Designing a minibinder against a polyketide cyclase

The target is a polyketide cyclase from Gammaproteobacteria, with the sequence: MWVEEYSKTYPGVKKEDIWQFWADVNNWPKWDKELEYCKMEAPFTKGSRFILKPIDGPKVEITLSEVIPNQKFTDYCKFFGATMYDDHELEETNNGLLIKSRISVTGILGFIWWQIVAKNVANSVPKQMDTLVEFARSKNAG

The starting minibinder has the sequence: QDSASDRFYLEWLEFFYRRAKEFLNRVEEEVASDNGEDVSFGYAELERFLERAIEELREYLEENPDDDDPEYIDLVKNIIKLFEKMLDVVRRAN

A model of the two together, with the target as the first chain:
């Protein structure tokens, strides 16, 4: 299993400020520049599925395996010989909102999938997280 | 478990093959240049991965003999050949 984790604390941001955009899958490309489009018809709840089309790759079906509103969600997608998991958490602290990301890959072909896909996704997380928070601040300024 | 993890859309298999080939070609170049510091894994680990992956892919083909998509099956076979070539390269480097 291959794993990469990243977290950062953002002052002046509340968990609901971020959750509203995580739950709004159709608009993920507005703050995630690696995405061409996302399409979700179902509610943002455990077991729901959606389509994600990255700019640099084919479209993929994502399944929500865990959803705890304003706290965490986990999604996964199945590849040839591997499964990629993407864990997202929010924790309010004395210093602001701690946002956590964990990307992992399992399966017999996981080593290659890590090298060719997941590693790049993990490397983009710090910038993506900063962009999401900036997006959220611009929408909630007032 | 649904069969989605046992079979994959052709587009994703083509993507996998292309990117895996690019990655393994870079590894082969690192082996030839004695510049192994640029990889985040050991060649012994890659060798074990390739051995297991080849075995599992061959079993996949045996378990799916009635697949009438020859383009998909040929691509899986090409992936096996790619891994076999890379296994030979890595074994010589270890």
């Amino acid at each position: 299993m291959w794993v990469e984790e990243y977290s950062k604390t953002y002052p002046g941001v509340k968990k609901e400020d971020i959750w509203q955009f995580w739950a709004d899958v159709n608009n993920w490309p507005k703050w995630d520049k690696e995405l061409e489009y996302c399409k979700m018809e179902a509610p943002f709840t455990k077991g729901s599925r959606f389509i994600l089309k990255p700019i640099d790759g084919p479209k993929v079906e994502i399944t929500l395996s865990e959803v705890i509103p304003n706290q965490k969600f986990t999604d996964y997608c199945k590849f040839f010989g591997a499964t990629m998991y993407d864990d997202h958490e929010l924790e309010e602290t004395n210093n602001g909102l701690l946002i956590k990301s964990r990307i992992s890959v399992t399966g017999i072909l996981g080593f290659i999938w890590w090298q060719i896909v997941a590693k790049n996704v993990a490397n983009s997380v710090p910038k993506q997280m900063d962009t999401l928070v900036e997006f959220a601040r611009s929408k909630n300024a007032g | 478990q649904d069969s989605a993890s046992d079979r994959f859309y052709l587009e994703w298999l083509e993507f996998f093959y292309r990117r895996a080939k690019e990655f393994l070609n870079r590894v082969e170049e690192e082996v030839a240049s004695d510049n192994g510091e640029d990889v985040s894994f050991g060649y012994a680990e890659l060798e074990r991965f390739l051995e297991r992956a080849i075995e599992e892919l061959r079993e996949y083909l045996e378990e799916n003999p009635d697949d009438d998509d020859p383009e998909y099956i040929d691509l899986v076979k090409n992936i096996i050949k790619l891994f076999e070539k890379m296994l030979d390269v890595v074994r010589r480097a270890n």

Every structure and every effect on binding described here is a computer prediction, not a measurement.

The first candidate has phenylalanine in place of Leu13 and aspartate in place of Glu45. The binder's Leu13, in helix 1, rests against target Phe80, while Glu45, in helix 2, only grazes target Trp2 and Phe111. The pair ranks far lower than the starting design and is dropped. No reliable model of the complex emerges. A rigid ring at position 13 may crowd target Phe80, but either edit could be responsible.

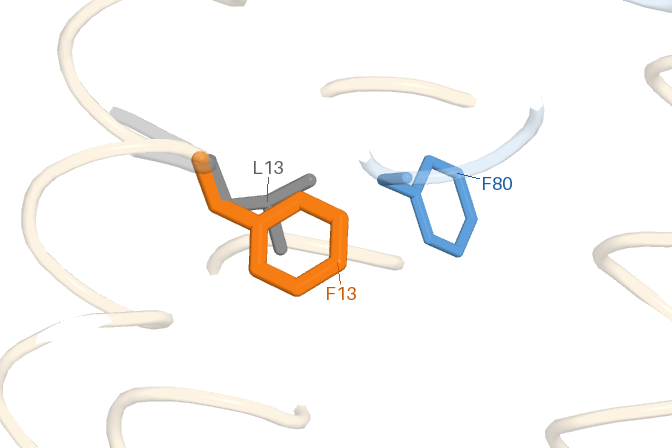
Phenylalanine (orange) in place of binder Leu13 (gray), with target Phe80 in blue. Only one of the repeated predictions is pictured each time, with dashes for its possible hydrogen bonds; some don't hold up in repeat predictions, and the text doesn't count them.

The next candidate puts methionine in place of Ser5, alanine in place of Phe23, tyrosine in place of Arg52 and alanine in place of Ile79. Binder Phe23, in helix 1, lies against target Phe111, Ile112 and Gln115. Ile79 brushes target Phe80, and the other two make no lasting contact. The result scores far below the start, with no dependable placement on the target. Losing the ring at position 23 is a plausible cause, since alanine covers much less nonpolar surface.

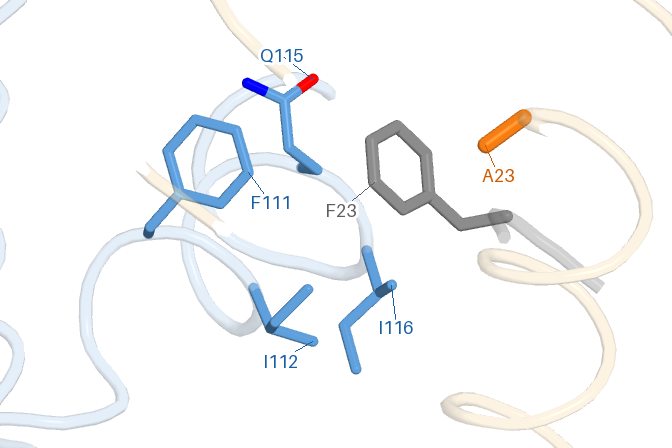
Alanine in place of binder Phe23, overlaid on the earlier pose beside target Phe111, Ile112, Gln115 and Ile116.

Methionine in place of Phe8 comes together with alanine in place of Phe83. Phe8, in the binder's opening loop, touches target Phe79 and Phe80, and Phe83, in helix 3, touches target Leu109. The combination is predicted to be strongly deleterious. Met8 sits by target Ile51, Lys59 and Val60, Ala83 has no stable partner, and binder Phe23 loses target Ile112. The binder seems to shift when these two aromatic supports are removed.

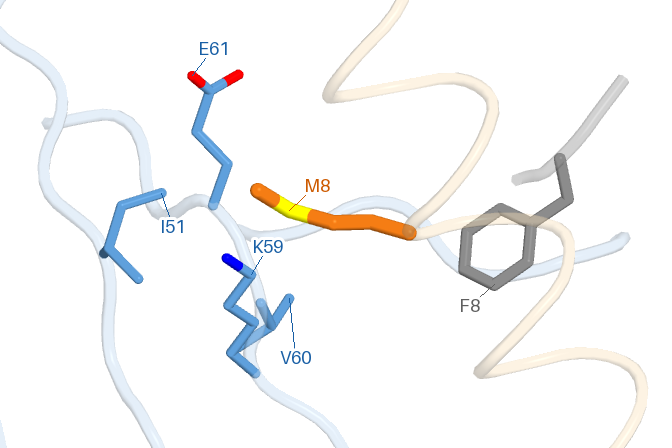
Methionine in place of binder Phe8 near target Ile51, Lys59, Val60 and Glu61, with the old binder overlaid on the new pose.

Another candidate has lysine in place of Phe16 and valine in place of Leu46. From helix 1, Phe16 meets target Ile112, Trp113 and Ile116, and from helix 2, Leu46 meets target Phe111. This design ranks far lower, and its bound arrangement is uncertain. Burying a charge among nonpolar side chains is costly, which makes the lysine suspect, although the shorter valine may contribute.

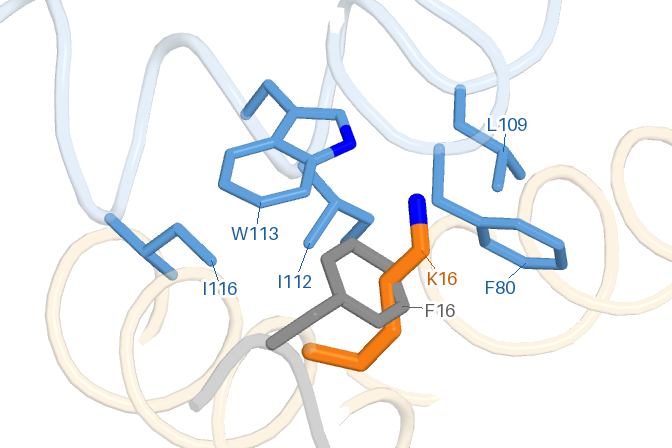
Lysine in place of binder Phe16, overlaid on the earlier pose among target residues including Ile112, Trp113 and Ile116.

Next come histidine in place of Glu11, proline in place of Leu13, tyrosine in place of Ala20 and leucine in place of Ala53. Glu11 contacts target Pro58 and Leu13 target Phe80. Ala20 lightly touches target Ile112 and Ile116, as Ala53 does target Leu109. The set is computed to be highly unfavorable and gives no trustworthy complex. Proline, lacking a backbone hydrogen-bond donor, may disrupt helix 1, and the larger side chains at positions 20 and 53 may not fit.

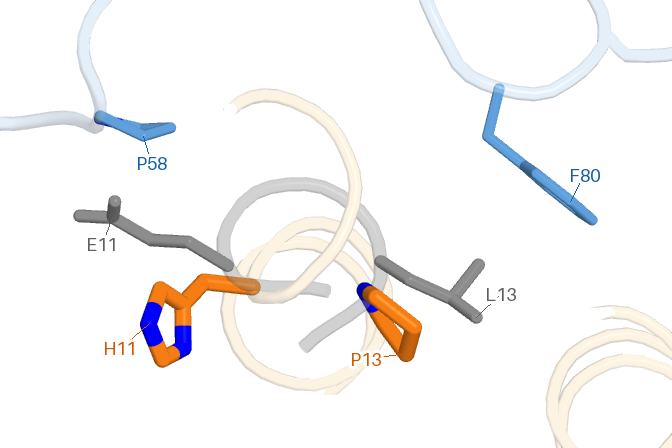
Histidine in place of binder Glu11 and proline in place of Leu13, with target Pro58 and Phe80.

The following candidate carries alanine in place of Phe8 and arginine in place of Phe15. Phe8 adjoins target Phe79 and Phe80, while Phe15, in helix 1, spans target Gly57, Pro58, Trp113 and Val117. It scores far below the start, and the binder cannot be placed with confidence. Trading two rings for a methyl group and a charged chain probably sacrifices too much hydrophobic packing.

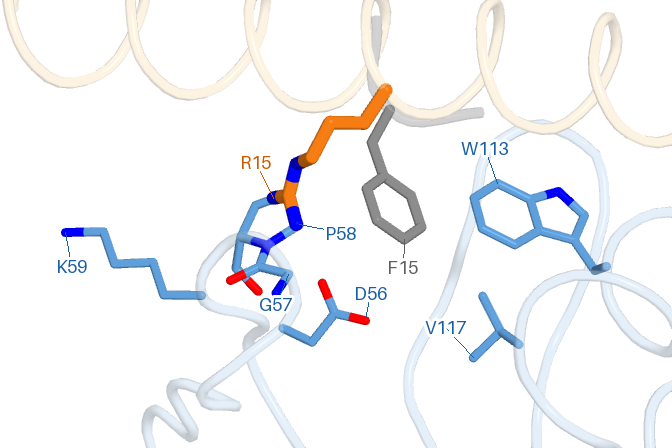
Arginine in place of binder Phe15, overlaid on the earlier pose near target residues including Pro58, Trp113 and Val117.

Tyrosine in place of Phe16 is paired with glutamine in place of Glu45. Phe16 nestles against target Ile112, Trp113 and Ile116, and Glu45 skims target Trp2 and Phe111. The pair is predicted to be strongly deleterious. Tyr16 keeps the same partners and Gln45 still grazes target Trp2, so the contacts do not explain the drop. One possibility is that the added hydroxyl is buried without a hydrogen bond.

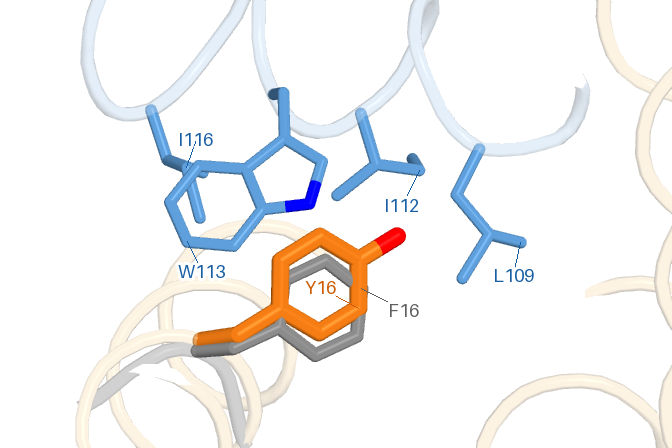
Tyrosine in place of binder Phe16, with target Leu109, Ile112, Trp113 and Ile116.

A single edit puts leucine in place of Phe41, a binder loop residue that lies on target Phe111 and Gln115. It ranks lower than the start. Leu41 keeps target Phe111 but exchanges target Gln115 for Trp2. Both side chains are hydrophobic, so the broad, flat shape of phenylalanine appears to suit this site better.

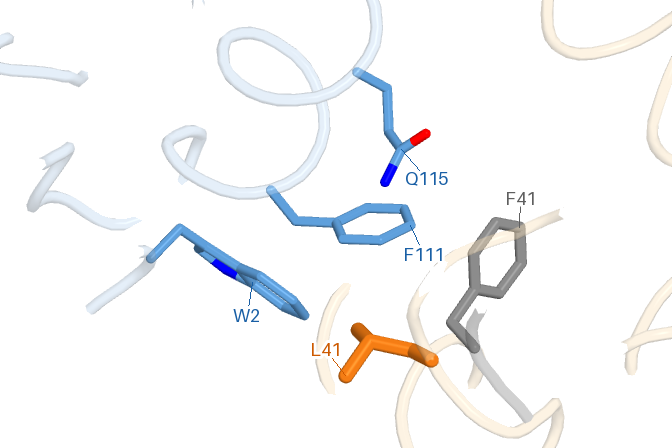
Leucine in place of binder Phe41, with target Trp2, Phe111 and Gln115.

Histidine in place of Phe83 alters the helix 3 residue that leans on target Leu109. This edit alone is computed to be highly unfavorable. His83 only brushes target Leu109 and Ile112, and new contacts from binder Phe41 and Leu57 do not compensate. A smaller, polar ring is probably a poor match for these aliphatic side chains.

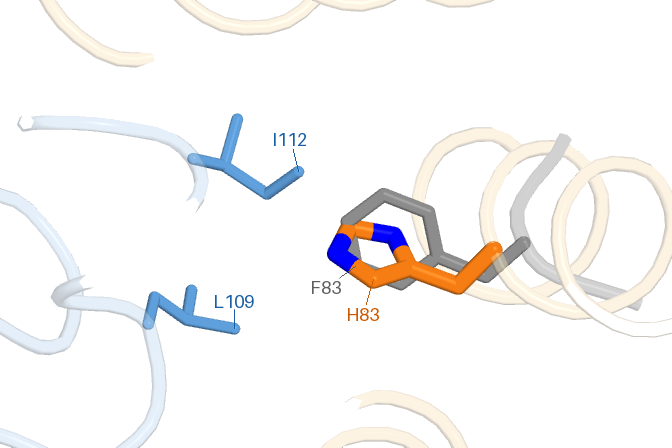
Histidine in place of binder Phe83, with target Leu109 and Ile112.

Phenylalanine in place of Asp2 changes the opening loop, where the aspartate makes marginal contact with target Arg49. The candidate ranks higher and becomes the best design so far. Phe2 settles against target Phe80, Gly81 and Leu109, and binder Tyr72 also reaches target Phe80. The likely benefit is that a nearly idle position now covers nonpolar target loops. Phe2 is carried forward.

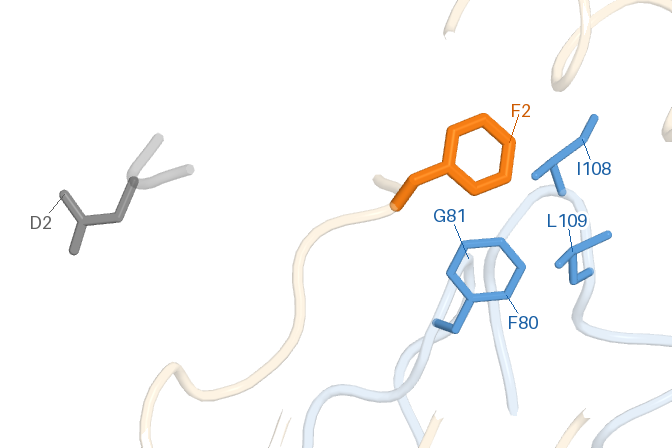
Phenylalanine in place of binder Asp2 near target Phe80, Gly81, Ile108 and Leu109, with the old binder overlaid on the new pose.

On this background, alanine in place of Leu46 accompanies phenylalanine in place of Tyr72. Leu46 touches target Phe111, and Tyr72, in helix 3, touches target Phe80. The pair scores far below the best design so far. Phe72 retains its partner, whereas Ala46 has no steady hold on the target. This points toward the shortened side chain, though the lost hydroxyl could matter too.

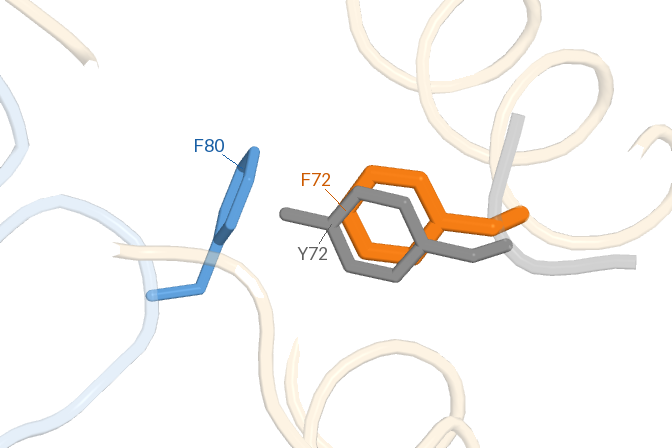
Phenylalanine in place of binder Tyr72, with target Phe80.

The next candidate has aspartate in place of Ser40 and arginine in place of Phe49. Ser40, in a loop, has no regular target partner, while Phe49, in helix 2, contacts target Leu109, Phe111 and Ile112. The combination is predicted to be beneficial, and both edits are kept. Asp40 forms a salt bridge with target Lys119 and a hydrogen bond to target Gln115. Arg49 still lies along target Phe111, and binder Arg7 gains a salt bridge with target Glu61. The added polar contacts may outweigh the reduced packing, but neither edit is tested alone.

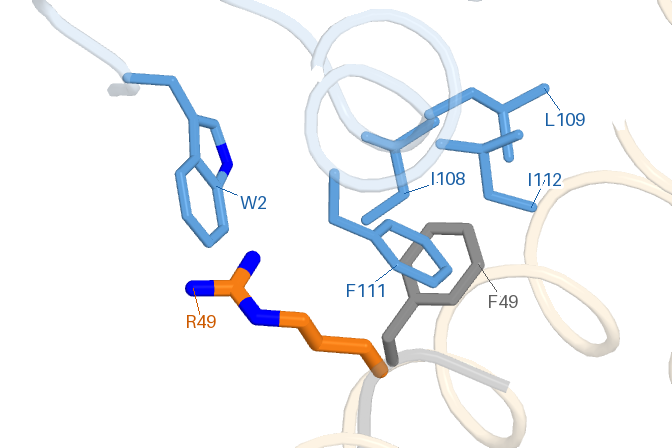
Arginine in place of binder Phe49, with target Trp2, Ile108, Leu109, Phe111 and Ile112.

Aspartate in place of Arg52 reverses the charge of a helix 2 residue resting on target Ile108. The edit is predicted to be neutral and is not kept. Asp52 scarcely reaches that isoleucine, while binder Gln1 gains packing against target Gly81. Neither the charge nor the contact at position 52 seems decisive.

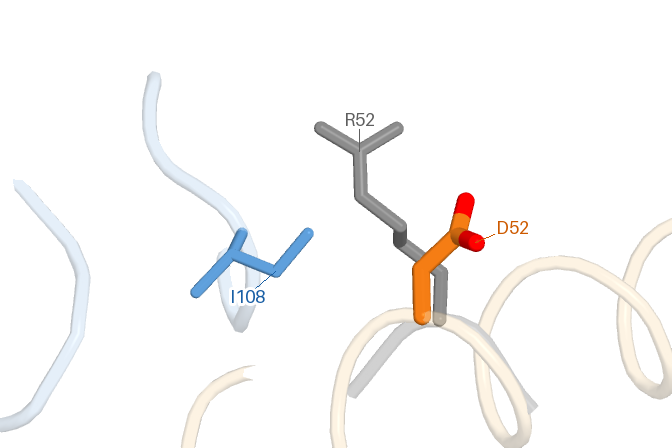
Aspartate in place of binder Arg52, with target Ile108.

Glycine in place of Asp38, in a loop, comes with lysine in place of Arg58, in helix 2. Neither original residue consistently touches the target. The candidate ranks about level with the best design so far, which stays unchanged. The new residues also make no lasting contact, which may explain the tolerance, although binder Phe15 loses target Trp113.

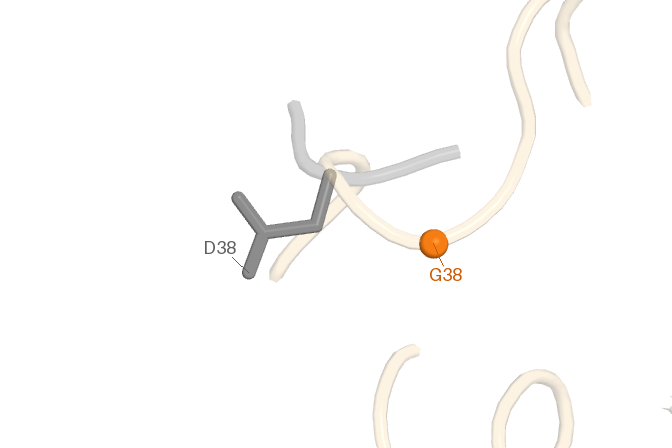
Glycine in place of binder Asp38, with no target residue near enough to draw.

Another pair is glutamine in place of Asp6 and valine in place of Phe83. Asp6, in the opening loop, grazes target Lys78, and Phe83 now sits against target Leu109 and Ile112. The pair is computed to be unfavorable. Gln6 has no stable partner and Val83 merely skims target Ile112. Binder Gln1 also loses its backbone hydrogen bond to target Gly81, Phe2 loses target Leu109, and Arg7 loses its salt bridge. Valine may be too short for position 83, though Gln6 could also unsettle the loop.

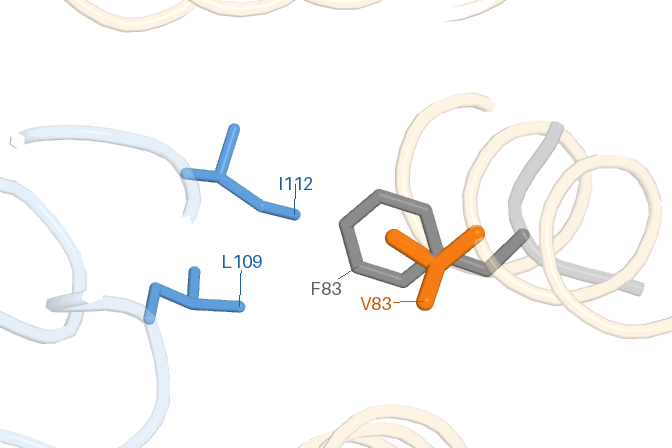
Valine in place of binder Phe83, with target Leu109 and Ile112.

Helix 1 then receives lysine in place of Trp12, valine in place of Leu13, tryptophan in place of Phe15 and valine in place of Arg19. Trp12 contacts target Pro58, Lys59, Val60, Phe79 and Trp113 and hydrogen-bonds to the backbone of that lysine. Leu13 touches target Phe80, Phe15 meets target Gly57, Pro58, Trp113 and Val117, and Arg19 lies on target Ile116 and hydrogen-bonds to its backbone. The candidate scores above the best design so far, and all four edits are carried forward.

Trp15 now covers target Pro58, Val60, Phe79, Trp113 and Val117, apparently taking over much of the role of Trp12. Lys12 hydrogen-bonds to the backbone of target Lys78, Val13 keeps target Phe80, and Val19 meets target Trp113 and Ile116. Binder Phe23 also regains target Phe111 and Ile112. One large ring in this region may seat the helix better than two, but the gain belongs to the edits as a group.

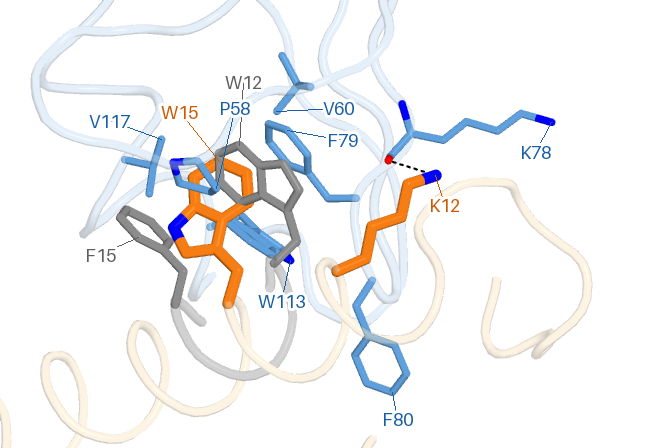
Tryptophan in place of binder Phe15 and lysine in place of Trp12, with target residues including Pro58, Val60, Lys78, Phe79 and Trp113.

A further candidate has serine in place of Arg26, arginine in place of Leu46, tryptophan in place of Ala53 and tyrosine in place of Ile79. Arg26 hydrogen-bonds to the backbone of target Gln115 and touches target Ile116. Leu46 meets target Phe111, Ala53 brushes target Ile108 and Leu109, and Ile79 rests on target Phe80. The design ranks far lower and yields no reliable complex. A lost hydrogen bond, a charge on a nonpolar patch and crowding by larger rings could each contribute.

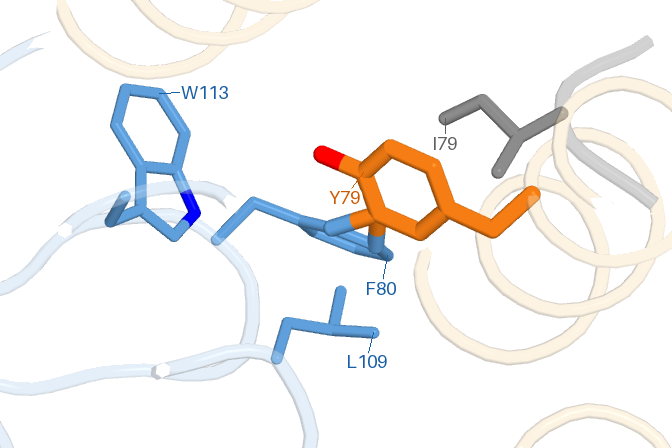
Tyrosine in place of binder Ile79, with target Phe80, Leu109 and Trp113.

The best design overall carries Phe2, Lys12, Val13, Trp15, Val19, Asp40 and Arg49. It ranks far higher than the start, and its interface is predicted with confidence. Its sequence is: QFSASDRFYLEKVEWFYRVAKEFLNRVEEEVASDNGEDVDFGYAELERRLERAIEELREYLEENPDDDDPEYIDLVKNIIKLFEKMLDVVRRAN

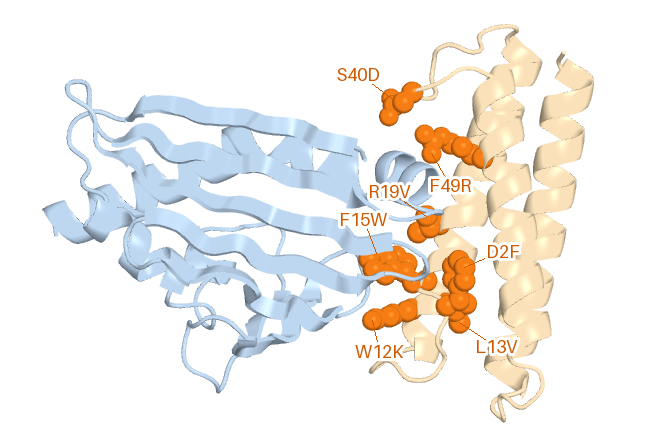
The final complex, with the target in pale blue, the binder in pale orange and side chains that differ from the start as orange spheres.

The predictions favor a binder that covers the target's hydrophobic surface around Phe79, Phe80, Leu109 and the helix from Phe111 to Val117. On the binder, that means aromatic rings at positions 2, 15, 16, 23, 41 and 83, with single edits supporting phenylalanine at 2, 41 and 83. Evidence from grouped edits is less direct, but it favors keeping Phe8, Phe16, Phe23 and Leu46, and combining Trp15 with Lys12, Val13 and Val19. Charges appear most useful where they find partners, as binder Asp40 does with target Lys119 and binder Arg7 with target Glu61.

The predictions argue against smaller or polar side chains at binder position 83. With less certainty, they also disfavor charges at 15, 16 or 46, a hydroxyl at 16, shorter side chains at 23 or 46, a ring or proline at 13, and added bulk at 53.